# Fitting an antibody to a helix-turn-helix surface

A surface that mixes oily side chains, charges and exposed backbone asks several things of a binder at once. The oily parts need cover, while every polar group taken out of water needs a new partner. That is the problem posed by this site on a helix-turn-helix DNA binding domain protein from Zitchvirus.

Target sequence: MPRKTYAPRGLPADWHPDLIADPYLREEYEFLASFRMTPERIIEQLGIPLVDACKLVYAARRRAERRERIAS

Starting antibody Fv: VH: QVQLVESGGGVVQPGRSLRLSCAASGFTFSDYVMHWIRQSPGKGLEWVAIISDDGSPKYYADSVKGRFTISRDNSKNTLYLQMNSLRAEDTAVYYCAKTKEDSSDSPGIFGVWGQGTTVTVSS VL: DIQMTQSPSTLSTSVGDRVTITCRASQSVFNSLAWYQQKPGKAPKLLIYKASTLESGVPSRFSGSGSGTEFTLTISSLQPDDFATYYCQQLRKPLTFGQGTKLEIK

Predicted starting complex, target first:
């Protein structure tokens, strides 16, 4: 069943920079985060659309849910 | 009103040291990332160093790394630049700069600059 | 390091002219670009950040545009107060500035 696309309401709390595939963007993310810049501001500055960042979180959640079901 | 006042510039010979100060007022100094930027006729505007709101981390331009130390005393609302092993190419007007937003936003937008202090390194 | 190249280096202009200054980055900076105005003997003043967002108190005749590697600062109708040197600055590590564009009275 295809999933409905959600309008983002904010970056999910389980967001993590390791979800960024591009190592250049990940390195820049970590630099900005070291100055306590917020994740939402960082992804905006890096040109990562909020909706794409949320999709990365949702995909990671789905992978974790599949692992849990298989292990049971 | 936000105010940044640099001091400590002067004329010195190569190899000597200087310490610059930047006195801050009109904002909560401990909430902001601070920078030093310098300007010379030969190189124009050049970023020198950045320091986090609580003093760590710090980063330096390659041209000054190992010779300059940025620091801050949040109890005195003061930013410092210790400049050791000075060279002729360090001759510039040195500005301190406050970021536009507090540390929760981009550390690279220079919202307010001081008036500058002149450092001249010559024999 | 990301090099920022401005053009032109000097522009002779008259009050009322439409002025366009270009800034080019050696690598993409997305929209992480700021513009500063500097008058002789004074510190730079922030005009525009995030490529196109006008700083509070800056006259609406100033505008910025662009993304990636090419950016412009536009002054729609030049005023006497606008004769100055303009610098672009990219916000990625290490922070770098353009060499400046001097607007001179014709």
């Amino acid at each position: 069943m295809p999933r409905k696309t959600y309008a983002p309401r904010g970056l999910p709390a389980d967001w993590h920079p390791d979800l960024i595939a591009d190592p250049y963007l990940r390195e820049e993310y970590e630099f900005l985060a070291s100055f306590r810049m917020t994740p939402e501001r960082i992804i905006e500055q890096l040109g990562i659309p909020l909706v794409d960042a949320c999709k990365l979180v949702y995909a990671a959640r789905r992978r974790a849910e599949r692992r849990e079901r298989i292990a049971s | 009103q936000v105010q940044l006042v640099e001091s400590g510039g002067g004329v010195v010979q190569p190899g000597r040291s200087l310490r610059l100060s930047c006195a801050a007022s009109g904002f909560t100094f401990s909430d902001y990332v601070m920078h030093w930027i310098r300007q010379s006729p030969g190189k124009g505007l050049e970023w020198v160093a950045i320091i986090s709101d609580d003093g760590s981390p710090k980063y330096y331009a390659d041209s000054v790394k190992g010779r300059f130390t940025i620091s801050r005393d949040n109890s005195k609302n003061t930013l410092y630049l210790q400049m050791n092993s000075l060279r002729a190419e360090d001759t510039a007007v040195y500005y301190c700069a406050k970021t536009k937003e507090d540390s929760s936003d981009s550390p690279g937008i220079f919202g307010v600059w001081g008036q500058g202090t002149t450092v001249t390194v010559s024999s | 390091d990301i090099q920022m190249t401005q053009s032109p280096s000097t522009l002779s202009t008259s009050v009322g002219d439409r002025v366009t200054i270009t800034c080019r980055a050696s690598q993409s900076v997305f929209n992480s670009l700021a513009w500063y105005q500097q008058k002789p003997g004074k510190a730079p003043k922030l005009l525009i950040y995030k490529a196109s967002t006008l700083e509070s108190g800056v006259p609406s005749r100033f505008s910025g545009s662009g993304s990636g590697t090419e950016f412009t600062l536009t002054i729609s109708s030049l005023q006497p107060d606008d004769f100055a040197t303009y610098y672009c600055q990219q916000l990625r590590k290490p922070l770098t500035f353009g060499q400046g564009t001097k607007l001179e009275i014709k």

All structures and binding outcomes here are predicted by computer, and none is measured in a lab. Binder residues are labelled heavy or light and numbered sequentially along each chain, without a standard antibody scheme.

At the start, heavy CDR-H2 meets target F35 and R36, CDR-H3 runs along target M37 and T38 toward R41, and the light chain reaches target E28, F31, Q45 and G47. Each variant is made from the running best and compared with it.

1. What does light F30→T do, where a CDR-L1 ring rests against target G47? The variant scores far below the running best. It yields no reliable binding arrangement, so contacts cannot explain the drop. Glycine leaves its backbone exposed, and a broad ring may cover it better than threonine can.

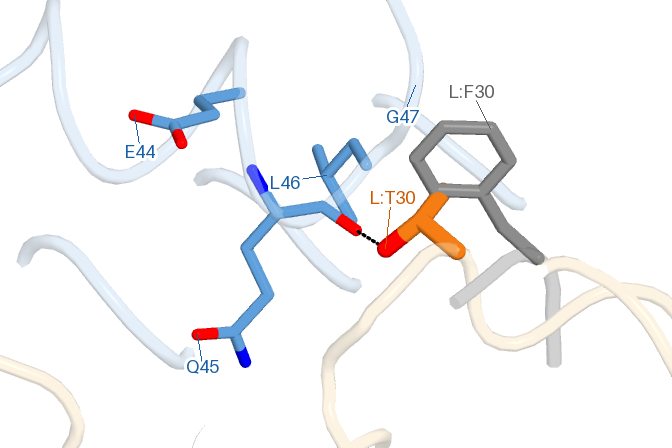
Light F30→T beside target Q45 and G47, with the old side chain gray, the new one orange and target residues blue. Only one of the repeated predictions is pictured each time, with dashes for its possible hydrogen bonds; the text goes by what most predictions agree on, which may be fewer bonds.

2. How does heavy S103→D fare, where CDR-H3 makes a backbone-to-backbone hydrogen bond with target M37? It falls far below the running best. Again the model cannot place the antibody with confidence. One possibility is that a charge is hard to accommodate where two backbones come so close.

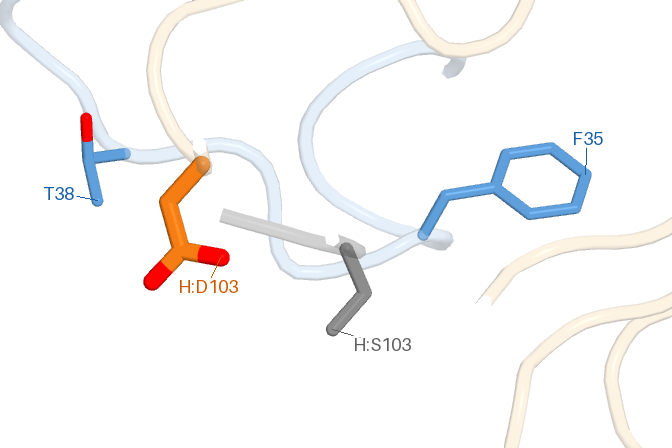
Heavy S103→D, laid onto the earlier design's pose, with target F35 and T38.

3. What about heavy S104→E, at the neighboring serine whose backbone pairs with that of target T38? This variant scores far below the running best, and its placement is uncertain. Nearby target arginines might seem to invite glutamate, but its length or charge may disturb the backbone pairing.

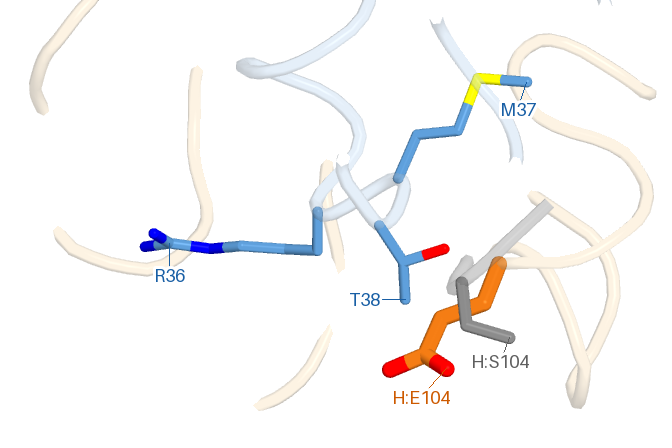
Heavy S104→E with target R36, M37 and T38.

4. What happens with heavy I50→N, at a CDR-H2 residue lying against target F35? It scores below the running best. Asparagine hydrogen-bonds to target S34 and the antibody shifts. New contacts form, but heavy V33 and S52 leave target F35, and heavy D54 loses its salt bridge to target R36. A nonpolar side chain probably holds the original arrangement better.

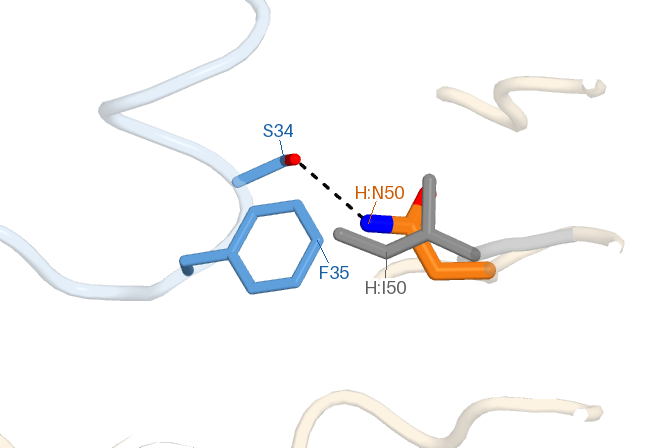
Heavy I50→N with target S34 and F35, the old binder laid onto the new pose.

5. How does heavy S104→Y work out, placing a ring at the backbone link to target T38? The result is below the running best. Tyrosine leans on target R36, but the link is gone, and heavy D105 and S106 lose packing against target R41 and M37. The ring seems to unsettle its stretch of loop.

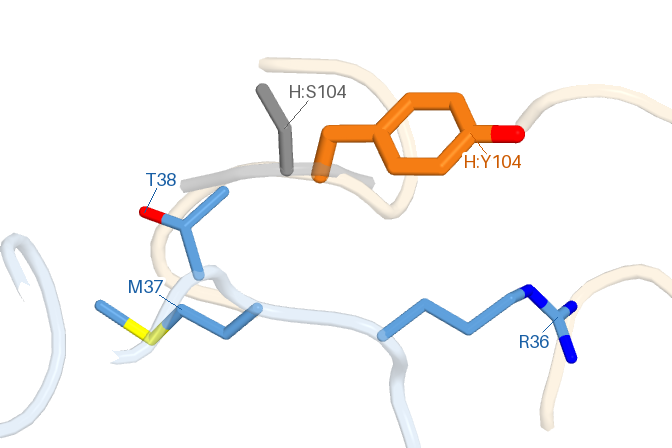
Heavy S104→Y with target R36, M37 and T38.

6. What follows from heavy S106→M, where serine touches target M37 and hydrogen-bonds to target Q45? The variant lands far below the running best. Methionine keeps neither contact and only grazes target R41, while heavy S104 loses its backbone bond to target T38. This spot appears to need something small and polar.

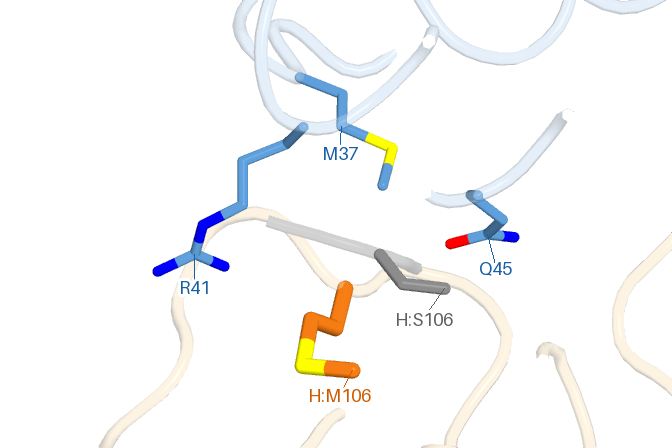
Heavy S106→M with target M37, R41 and Q45.

7. What does heavy P57→A change, where a CDR-H2 proline sits against target S34 and F35? It scores above the running best and is carried forward. Alanine touches the same two residues, and light K93 gains a salt bridge to target E27. Removing proline's backbone constraint may let the antibody settle differently, though the local contacts do not show why it helps.

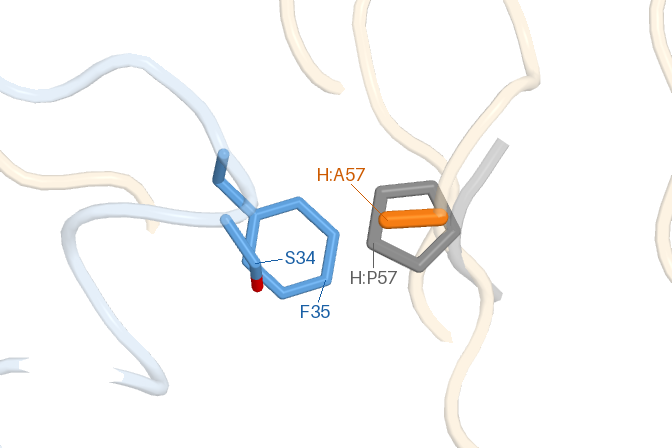
Heavy P57→A with target S34 and F35.

8. How does heavy S52→I fare, at another residue touching target F35? It scores far below the running best. Isoleucine still meets the ring and heavy Y59 gains a hydrogen bond to target S34, but heavy A57 loses touch with target F35. The branched side chain probably crowds the space around the ring.

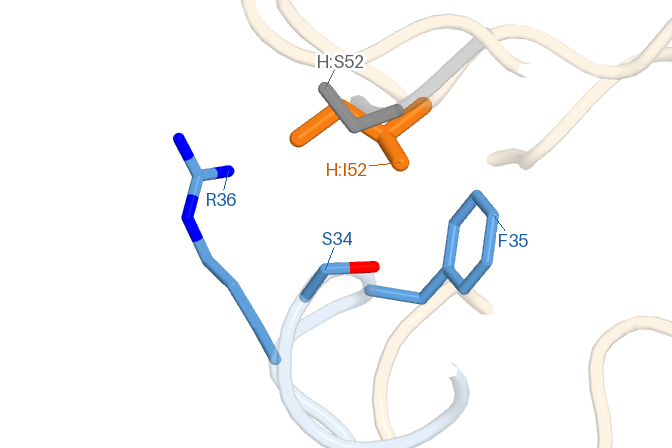
Heavy S52→I with target S34, F35 and R36.

9. What does heavy S104→Y do to the backbone pairing with target T38, now that heavy A57 is present? This time the variant is far below the running best. Tyrosine again trades that pairing for contact with target R36, and heavy S103 also loses its bond to target M37. Heavy I50 picks up target F31, apparently small compensation for both backbone links.

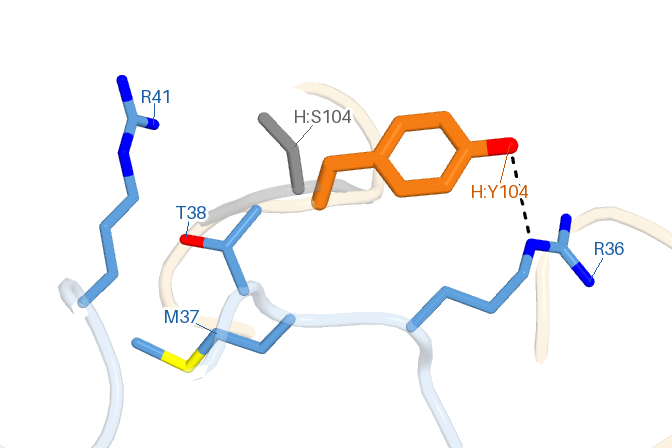
Heavy S104→Y with target R36, M37, T38 and R41.

10. What comes of light R92→E, reversing a CDR-L3 charge that lies against target E28? It scores below the running best. Glutamate stays in contact with target E28, and heavy I50 gains target F31. Repulsion between the two neighboring acids is the likely cost.

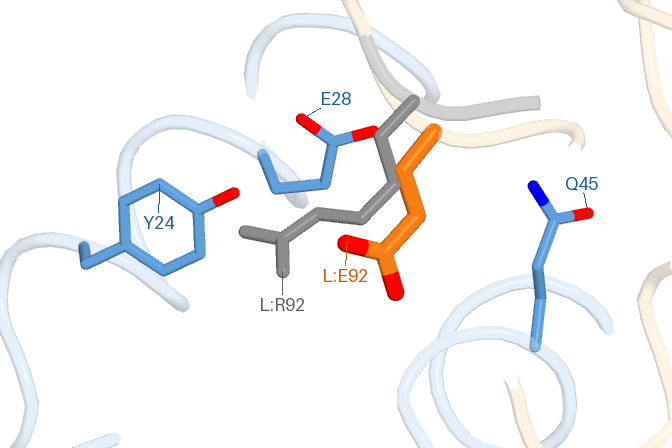
Light R92→E with target Y24, E28 and Q45.

11. How does heavy A57→V compare, adding bulk beside target S34 and F35? It scores about level with the running best, so alanine stays. Valine touches the same pair, suggesting that either small nonpolar side chain fits.

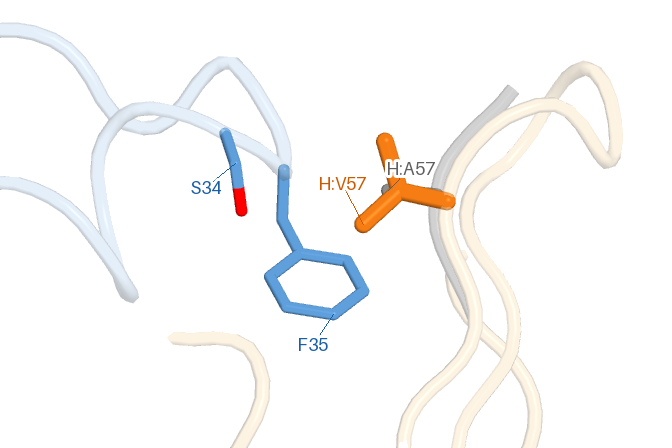
Heavy A57→V with target S34 and F35.

12. What about light F30→N, replacing the ring over target G47 with an amide? The variant drops far below the running best. Asparagine hydrogen-bonds to the backbone of target Q45, while light S32 loses its own bond there. Despite some new contacts nearby, the cover over target G47 is gone, as is the backbone link from heavy S104 to target T38. A polar contact seems a poor substitute for the ring.

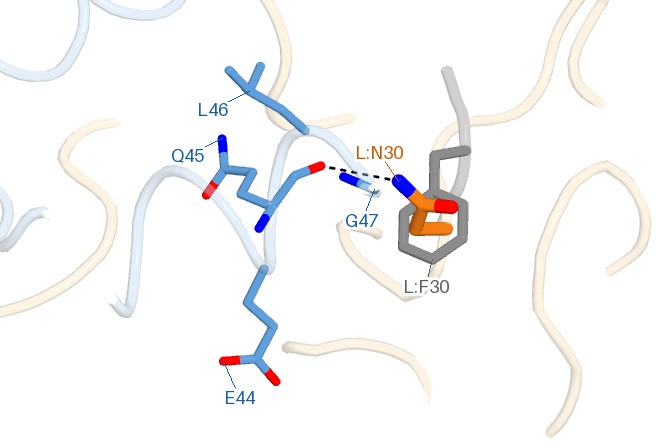
Light F30→N with target E44, Q45, L46 and G47.

13. What does light L91→Y bring, where a CDR-L3 leucine only brushes target E28 and Q45? It scores above the running best and takes its place, keeping heavy A57. Tyrosine sits against target Q45, light R92 gains a salt bridge to target E28 and contact with L46, and heavy S104 adds a hydrogen bond to target T38. The larger ring probably fills spare room and steadies its neighbors. That seems to outweigh the contacts lost by heavy V33, light S32 and light K93.

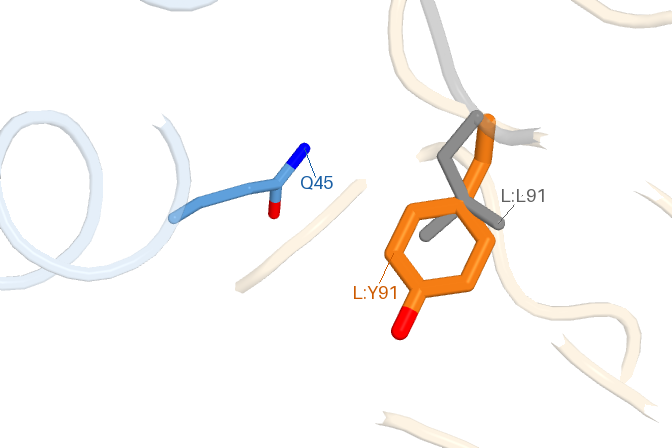
Light L91→Y with target Q45.

14. How does light F30→P fare, putting a compact nonpolar ring at the contact with target G47? It comes in below the running best. Proline makes no lasting target contact, and although heavy V33 regains target F35, heavy D53 and S106 lose packing. Nonpolar character alone appears insufficient without phenylalanine's reach.

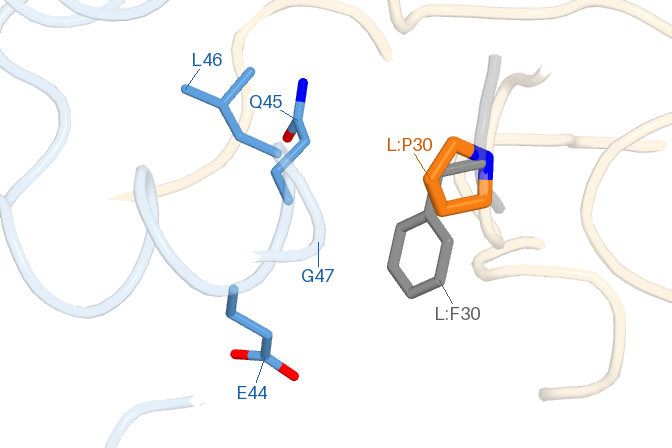
Light F30→P with target E44, Q45, L46 and G47.

15. What happens with heavy D53→W, where aspartate lies against target R36 and forms a salt bridge with it? The variant scores below the running best. Tryptophan contacts target F35 and R36, and heavy S103 gains a hydrogen bond to that arginine. The salt bridge disappears, however, and heavy S106 and light P94 lose packing. The charge pair is probably worth more than the added surface.

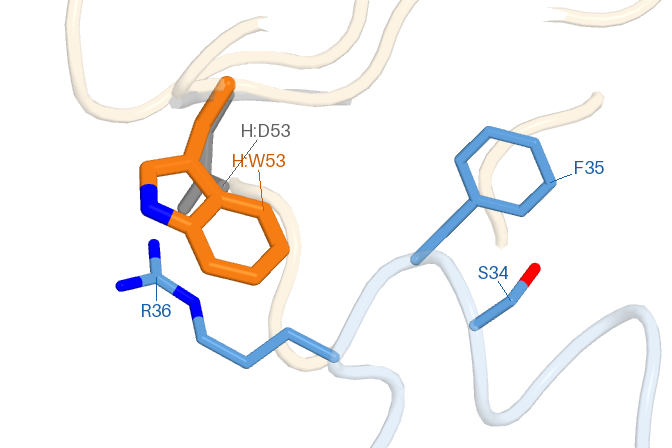
Heavy D53→W with target S34, F35 and R36.

16. What does heavy S104→D do, now that this serine hydrogen-bonds to both target T38 and R41? It scores far below the running best. Aspartate only skims target R41, and the backbone links to target T38 and M37 both vanish. With glutamate and tyrosine also faring poorly, serine's small size looks important to the loop's fit.

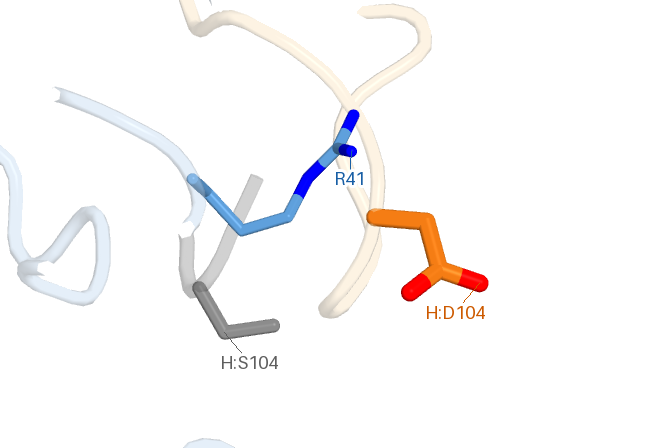
Heavy S104→D with target R41, the old binder laid onto the new pose.

17. How does heavy D105→Y compare, where aspartate touches target R41 and forms a salt bridge with it? The two designs score about the same, and aspartate stays. Tyrosine lies against the arginine and hydrogen-bonds to it, which may make up for the lost charge pair.

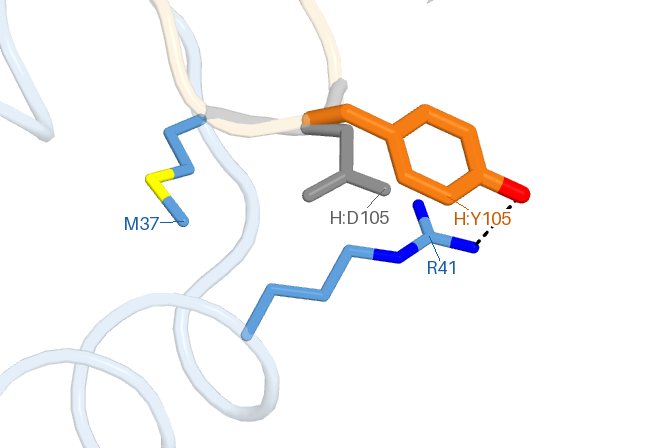
Heavy D105→Y with target M37 and R41.

The best design overall carries heavy P57→A / light L91→Y. It scores far above the start, and its interface is predicted with confidence.

Final sequence: VH: QVQLVESGGGVVQPGRSLRLSCAASGFTFSDYVMHWIRQSPGKGLEWVAIISDDGSAKYYADSVKGRFTISRDNSKNTLYLQMNSLRAEDTAVYYCAKTKEDSSDSPGIFGVWGQGTTVTVSS VL: DIQMTQSPSTLSTSVGDRVTITCRASQSVFNSLAWYQQKPGKAPKLLIYKASTLESGVPSRFSGSGSGTEFTLTISSLQPDDFATYYCQQYRKPLTFGQGTKLEIK

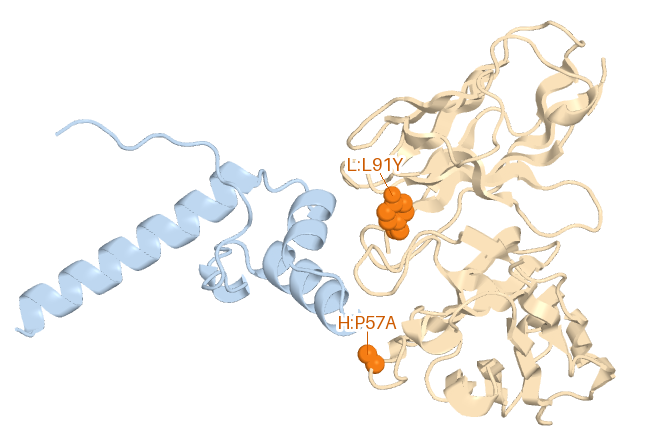
The whole final complex, with the target pale blue, the binder pale orange and side chains that differ from the start as orange spheres.

The predictions favor a close fit around target F35, with nonpolar heavy I50, small heavy S52, and alanine or valine at heavy 57. They favor serines at heavy 103, 104 and 106, preserving the backbone pairing with target M37 and T38 and the hydrogen bond to Q45. Target R36 prefers an acid at heavy 53, while target R41 accepts aspartate or tyrosine at heavy 105. The light chain does best with aromatic rings at 30 and 91, against target G47 and Q45, and a positive charge at 92 facing target E28. The edits to avoid are those that add bulk or charge to the CDR-H3 serines, crowd target F35, remove the light F30 ring or set an acid against target E28.